# Mutating a minibinder against a Nitrospirota DUF6922 domain-containing protein

Target sequence: MSIIFKNQGAKRYAYLSALEGNAIRQRYIGNAEDPAVKKLLRLRDDSASVPDRLAYLFWDTSVRNIHIKKHARSIITRILELGDMDAVQWMQTVYPGTKIIEVLLTARNISDKCRNFWKIWYEVDNDA

Starting binder: QLSKAFKEYKKEMKSVLKELKKFVKEQKKKNPEHADDQVTVKDLMYEFFFNKEIVDKFLEEYQ

Modelled complex:
């Protein structure tokens, strides 16, 4: 899903766009200039950021420059390698297990010890 | 039972859910012409939290 904007003259309207089967479905959120819609979008943006308590994992950048969707592989890799249980729980809330396993099996910057530990945790076949 | 981190994530989902319910209720009143295509609370939860499985488990607990 994603939030998209449609212009109609001078006005902007927000929609939630999702793929349902083979068709795109769009559901109306509201007028982009409505204070309630602006508040919703700020709340969504706050939810899309890495929490400040996890900033210790991202010492090489500001966490406000990190987007959960855009930087998913980097975020997951660091949490798998260096994260505490709080970081792991946050990762498992934000990312589906299939995405975490995909990154685990394909990341080139994760140690063999770490990769083997998480393969056991996620019950991934060691022959693969 | 639950880790401190997991309890905090459940609190975050509860807080967001409360705001989304308020938002959808208000938008239904403002936009009756969109009765058939108005966004749902569940759709917004999926957008905010990305992980449908965890959202579904959370919503089952708090129905």
């Amino acid at each position: 899903m994603s939030i998209i904007f449609k212009n109609q003259g001078a006005k902007r309207y927000a929609y939630l766009s999702a793929l349902e089967g083979n068709a795109i479905r769009q559901r109306y959120i509201g007028n982009a200039e409505d204070p309630a819609v602006k508040k919703l979008l700020r709340l969504r943006d706050d939810s899309a950021s890495v929490p400040d308590r996890l900033a210790y994992l991202f010492w090489d950048t500001s966490v406000r420059n990190i987007h959960i969707k855009k930087h998913a592989r980097s975020i997951i890799t660091r949490i798998l390698e260096l994260g505490d249980m709080d970081a792991v729980q946050w990762m498992q809330t934000v990312y589906p297990g299939t995405k975490i396993i995909e990154v685990l099996l394909t990341a080139r910057n994760i140690s063999d010890k770490c990769r083997n530990f998480w393969k056991i945790w996620y019950e991934v076949d060691n022959d693969a | 039972q639950l880790s401190k981190a997991f309890k905090e994530y459940k609190k975050e989902m509860k807080s967001v859910l409360k705001e989304l319910k308020k938002f959808v209720k208000e938008q239904k009143k403002k936009n009756p012409e969109h009765a058939d295509d108005q966004v749902t609370v569940k759709d917004l939860m999926y957008e905010f939290f990305f992980n449908k499985e965890i959202v579904d488990k959370f919503l089952e607990e708090y129905q």

All structures and effects described here are computed, and none was measured by experiment.

## Mutant 1

Q: Binder F48, in helix 2, rests against target L40, L43 and R44. What does F to I at position 48 do?

A: It is predicted to be neutral, so the starting binder remains the template, the best design so far. I48 reaches only R44, and binder E47 loses its salt bridge to that residue. Binder L44 now meets target L40, perhaps compensating.

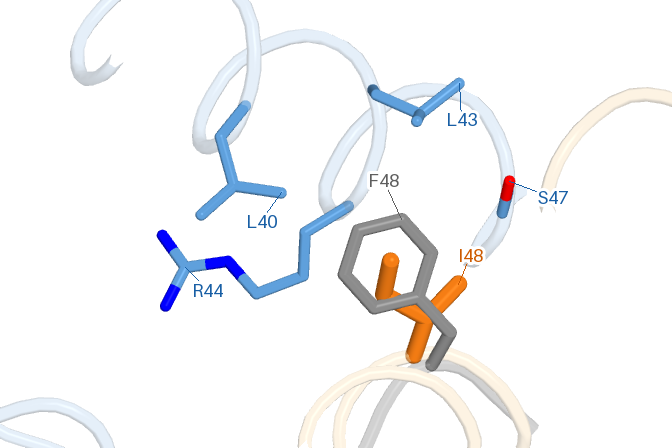
F to I at position 48 near target L40, L43 and R44, with the old side chain gray, the new one orange and target residues blue. Here and below, any dashes link polar atoms that lie close in one sampled model; the text goes by what most predictions agree on, which may be fewer bonds.

## Mutant 2

Q: In helix 1, binder F23 covers target I29, A36, V37 and L40. How does F to L at position 23 fare?

A: The mutation is predicted to be tolerated, and the template stays. Leucine loses I29 but keeps the others, while binder L20 and L44 join in against L40. A smaller hydrophobic residue apparently serves this nonpolar patch.

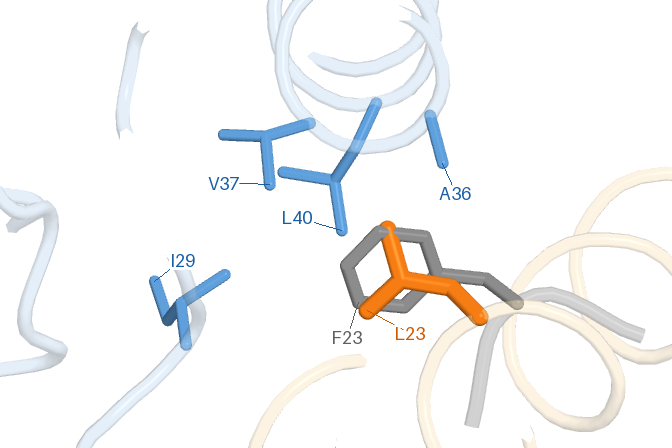
F to L at position 23, with target I29, A36, V37 and L40.

## Mutant 3

Q: What about F to L at position 48, replacing the ring that contacts target L40, L43 and R44?

A: Predicted affinity is about the same, leaving the template in place. L48 holds L43 and R44, binder L44 takes over L40, and binder E47 again loses its bridge to R44. Aromaticity seems dispensable here.

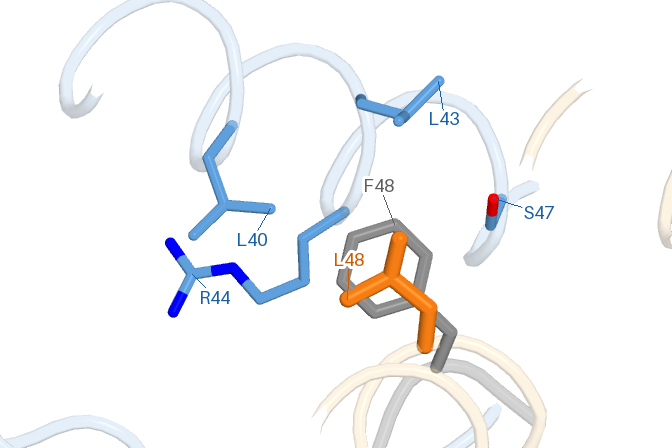
F to L at position 48, with target L40, L43 and R44.

## Mutant 4

Q: Binder A5, in helix 1, lies against target Q89. What follows from A to E at position 5?

A: It is expected neither to help nor to hurt, and is not kept. E5 retains Q89, reaches W90 and forms a salt bridge with target R53. Exposed charge pairs often add little, because water competes for both partners.

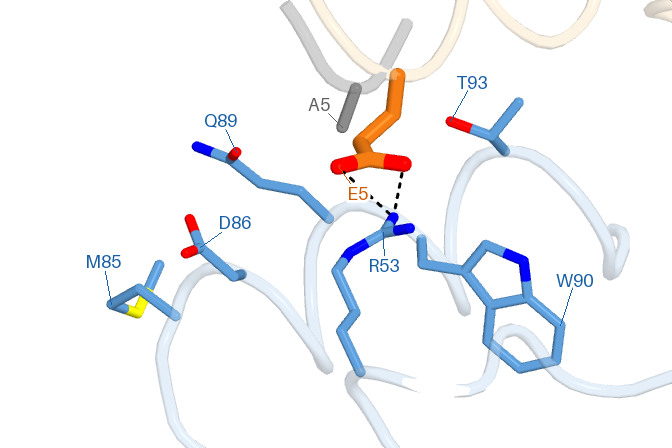
A to E at position 5, with target R53, Q89 and W90.

## Mutant 5

Q: Binder A5 touches target Q89, while F6 has no consistent partner. What if A to S at position 5 accompanies F to L at position 6?

A: The pair is predicted to be neutral and is dropped. S5 only grazes target R53, and L6 brushes T93, suggesting that little rests on these side chains.

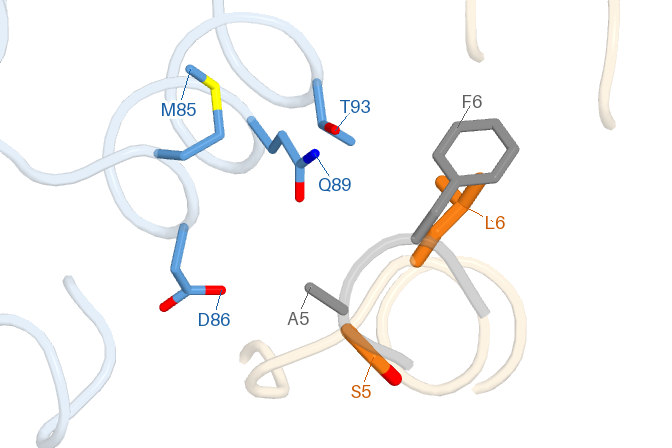
A to S at position 5 and F to L at position 6, near target Q89 and T93.

## Mutant 6

Q: Binder Y9, in helix 1, leans on target T93. What is the effect of Y to R at position 9?

A: Predicted affinity is higher, and this mutant becomes the template. R9 still contacts T93, now joined by binder F6. No new salt bridge appears, so removing the bulky ring may simply let the helix settle better.

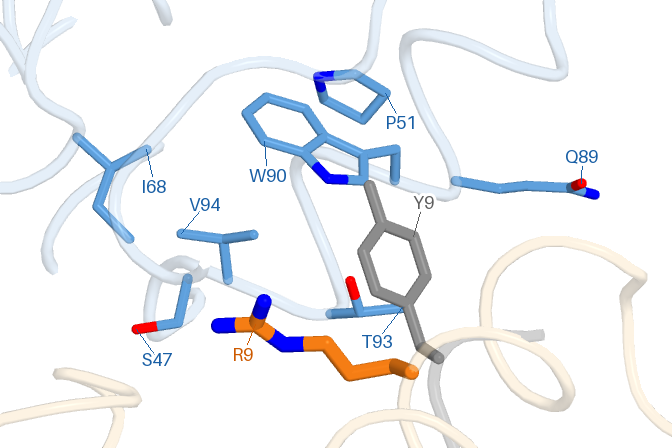
Y to R at position 9, with target W90, T93 and V94.

## Mutant 7

Q: Binder F50, in the loop after helix 2, currently touches target K69 and Y95. How does F to P at position 50 compare?

A: It is predicted to be beneficial and is carried forward. P50 sits against target I68 and K69, while binder N51 gains contact with Y95 and a backbone hydrogen bond to V94. Proline restricts the backbone and may hold N51 in a useful position.

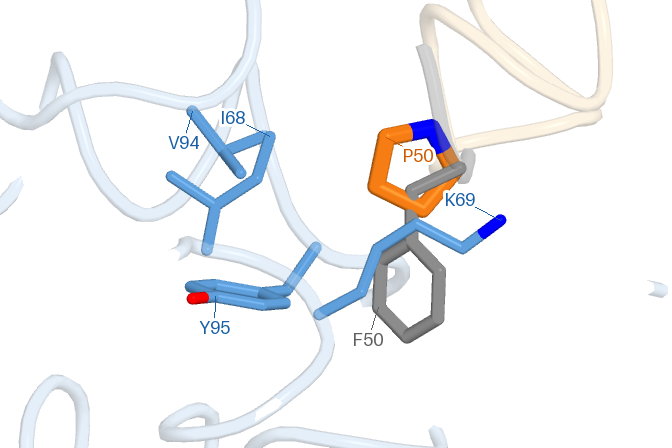
F to P at position 50, with target I68, K69, V94 and Y95.

## Mutant 8

Q: Binder Q38, in the loop before helix 2, hydrogen-bonds to the backbone of target Y28. What does Q to L at position 38 change?

A: The mutation is predicted to be tolerated, without displacing the template. Leucine lies against Y28, and this nonpolar contact may offset the lost bond.

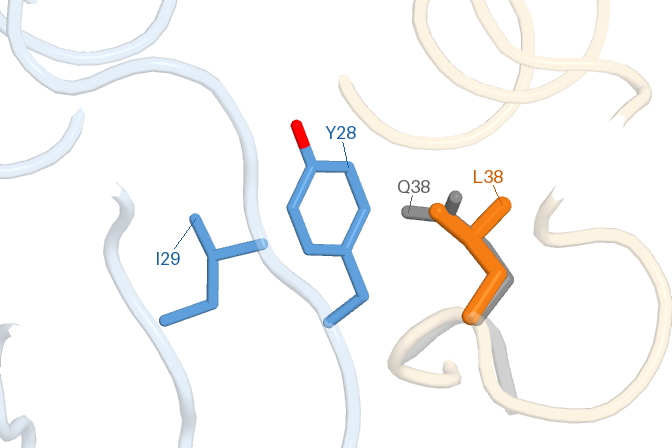
Q to L at position 38, with target Y28 and I29.

## Mutant 9

Q: Binder E47, in helix 2, touches target M1, I3 and L16 and forms salt bridges with R44 and K69. F48 meets target L40, L43 and R44. What comes of E to D at position 47 with F to I at position 48?

A: Predicted affinity hardly moves, so neither is kept. D47 loses I3 but preserves both bridges, which suggests the shorter acid suffices. I48 touches only R44, with binder L44 covering L40.

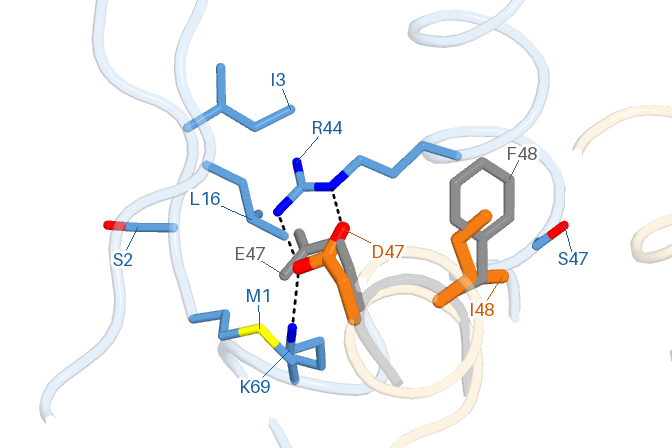
E to D at position 47 and F to I at position 48, near target I3, R44 and K69.

## Mutant 10

Q: Binder F48 still contacts target L40, L43 and R44. How does F to I at position 48 fare alone on the current template?

A: Again it is predicted to be neutral and is left out. As before, I48 keeps only R44, binder E47 loses its bridge there, and binder L44 picks up L40, plausibly making up the difference.

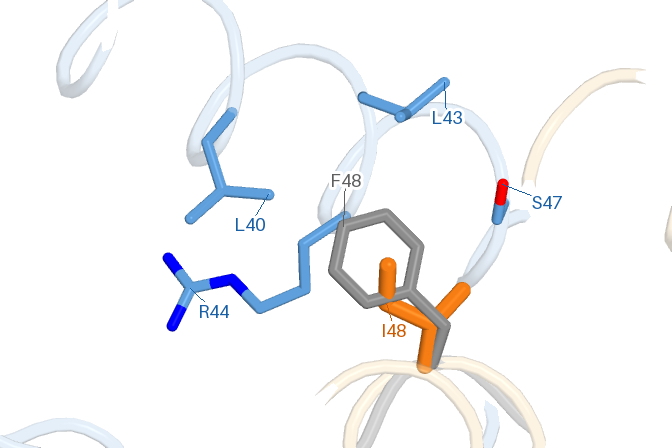
F to I at position 48, with target L40, L43, R44 and S47.

## Mutant 11

Q: In helix 2, binder D43 forms a salt bridge with target R27, and binder L44 skims target L16 and L40. What happens with D to N at position 43 plus L to K at position 44?

A: The pair is predicted to be severely damaging and is discarded. No reliable bound arrangement emerges, so new contacts cannot be read. Asparagine removes the charge facing R27, and lysine puts a charge beside nonpolar residues. Either or both could be responsible.

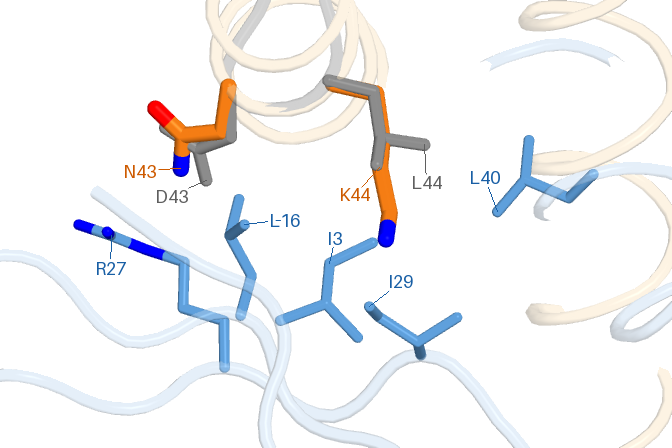
D to N at position 43 and L to K at position 44, overlaid on the template's pose near target L16, R27 and L40.

## Mutant 12

Q: Binder E61, in helix 3, makes no lasting contact with the target. Does E to K at position 61 matter?

A: The charge reversal is predicted to be neutral, and the template stands. K61 also stays clear of the target, which probably explains the result.

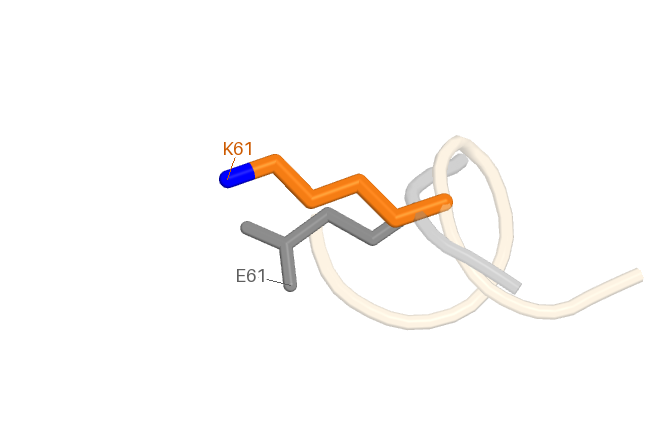
E to K at position 61, with no target residue close enough to draw.

## Mutant 13

Q: Binder E12, in helix 1, grazes target S47, while binder E47 bridges target R44 and K69 and touches M1, I3 and L16. What about E to L at position 12 with E to D at position 47?

A: This mutant is superior by the score and becomes the template. L12 still only grazes S47, and D47 keeps both bridges while losing I3. The contacts do not explain the gain, and neither mutation is tested alone.

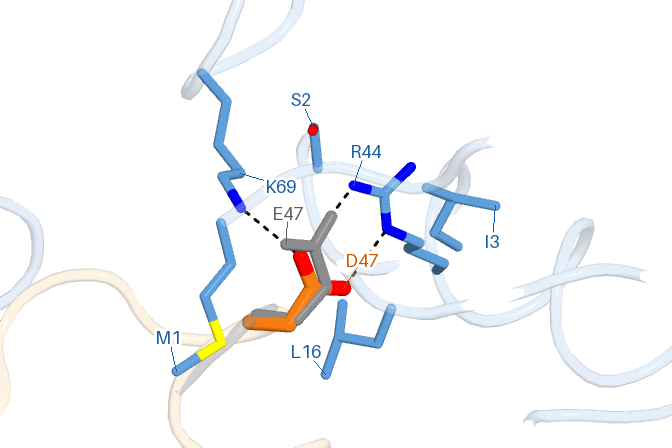
E to D at position 47, with target M1, I3, L16, R44 and K69.

## Mutant 14

Q: Binder E8, in helix 1, forms a salt bridge with target R53, and binder Y46, in helix 2, touches target M1. How do E to D at position 8 and Y to R at position 46 fare together?

A: They are predicted to be tolerated but are not adopted. D8 loses the bridge, R46 keeps M1, and binder V16 meets target L43. The bridge appears nonessential in this combination.

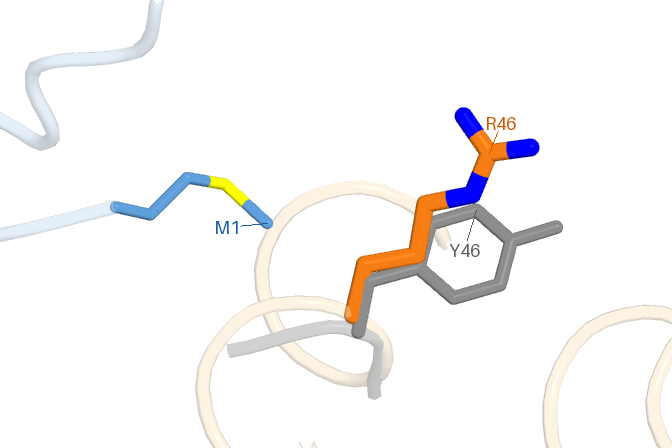
Y to R at position 46, with target M1.

## Mutant 15

Q: Binder R9 lies along target T93 and V94. What does R to A at position 9 do?

A: Predicted affinity is essentially unchanged, and R9 stays. Alanine scarcely reaches T93, while binder N51 gains a hydrogen bond to that residue's backbone. The earlier gain may therefore owe more to losing tyrosine than to adding arginine.

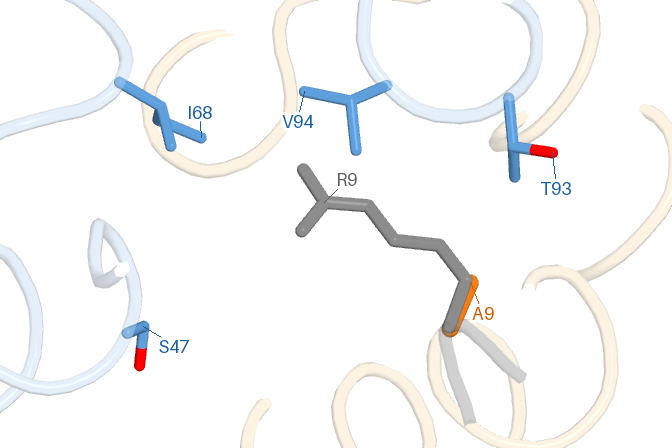
R to A at position 9, with target T93 and V94.

## Mutant 16

Q: Binder Q38 bonds to the backbone of target Y28, and binder D43 pairs with target R27. What results from Q to V at position 38 with D to E at position 43?

A: The pair is predicted to be neutral, so the template holds. V38 only brushes R27 and Y28. E43 preserves the salt bridge despite nearing target E20, suggesting that either acid can serve.

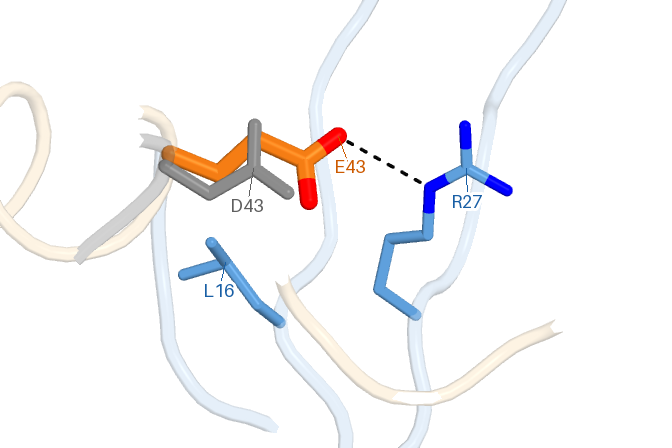
D to E at position 43, with target L16 and R27.

## Mutant 17

Q: Binder loop residue H34 rests on target Y28, and binder N51 hydrogen-bonds to the backbone of target Q92, V94 and Y95. What is the effect of H to D at position 34 with N to L at position 51?

A: The pair is expected to hurt and is rejected. D34 leaves Y28, as does binder N31. L51 still lies along target T93 to P96 but makes none of the hydrogen bonds. Either loss could explain the decline.

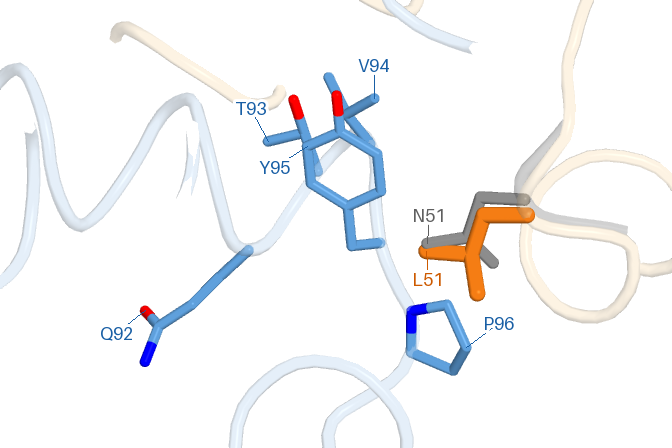
N to L at position 51, with target Q92, T93, V94, Y95 and P96.

## What the target wants

Mutant 13 is the best design overall, with a confidently modelled interface and far higher predicted affinity than the start. It carries Y to R at position 9, E to L at position 12, E to D at position 47 and F to P at position 50.

Final binder: QLSKAFKERKKLMKSVLKELKKFVKEQKKKNPEHADDQVTVKDLMYDFFPNKEIVDKFLEEYQ

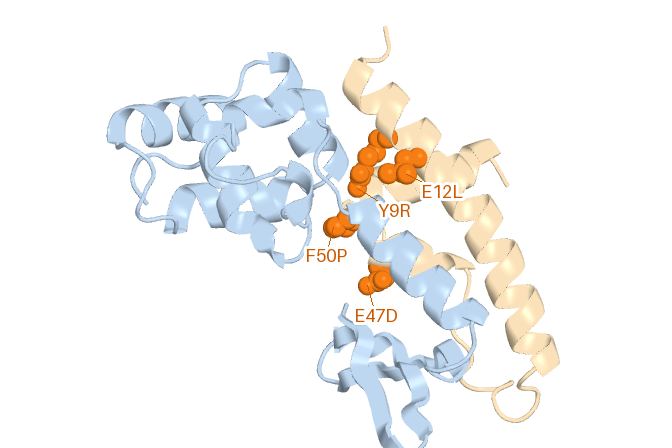
The final complex, with the target pale blue, the binder pale orange and side chains that differ from the start as orange spheres.

The predictions favor hydrophobic residues at binder positions 23 and 48, facing the target helix around L40, though neither needs a ring. They favor acids, D or E, at position 43 for target R27 and at position 47 for target R44 and K69. Proline is preferred to phenylalanine at position 50, and arginine or alanine to tyrosine at position 9. Binder D37 and V39, never mutated, pair with the backbone of target Y28 in the model. Positions 5, 38 and 61 appear permissive.

The predictions argue against removing the charge at position 43 while adding one at 44, and against replacing H34 and N51 with aspartate and leucine. Because those mutations come in pairs, the cautious choice is to keep an acid at 43, nonpolar L44, H34 against target Y28, and N51 with its hydrogen bonds to the target backbone.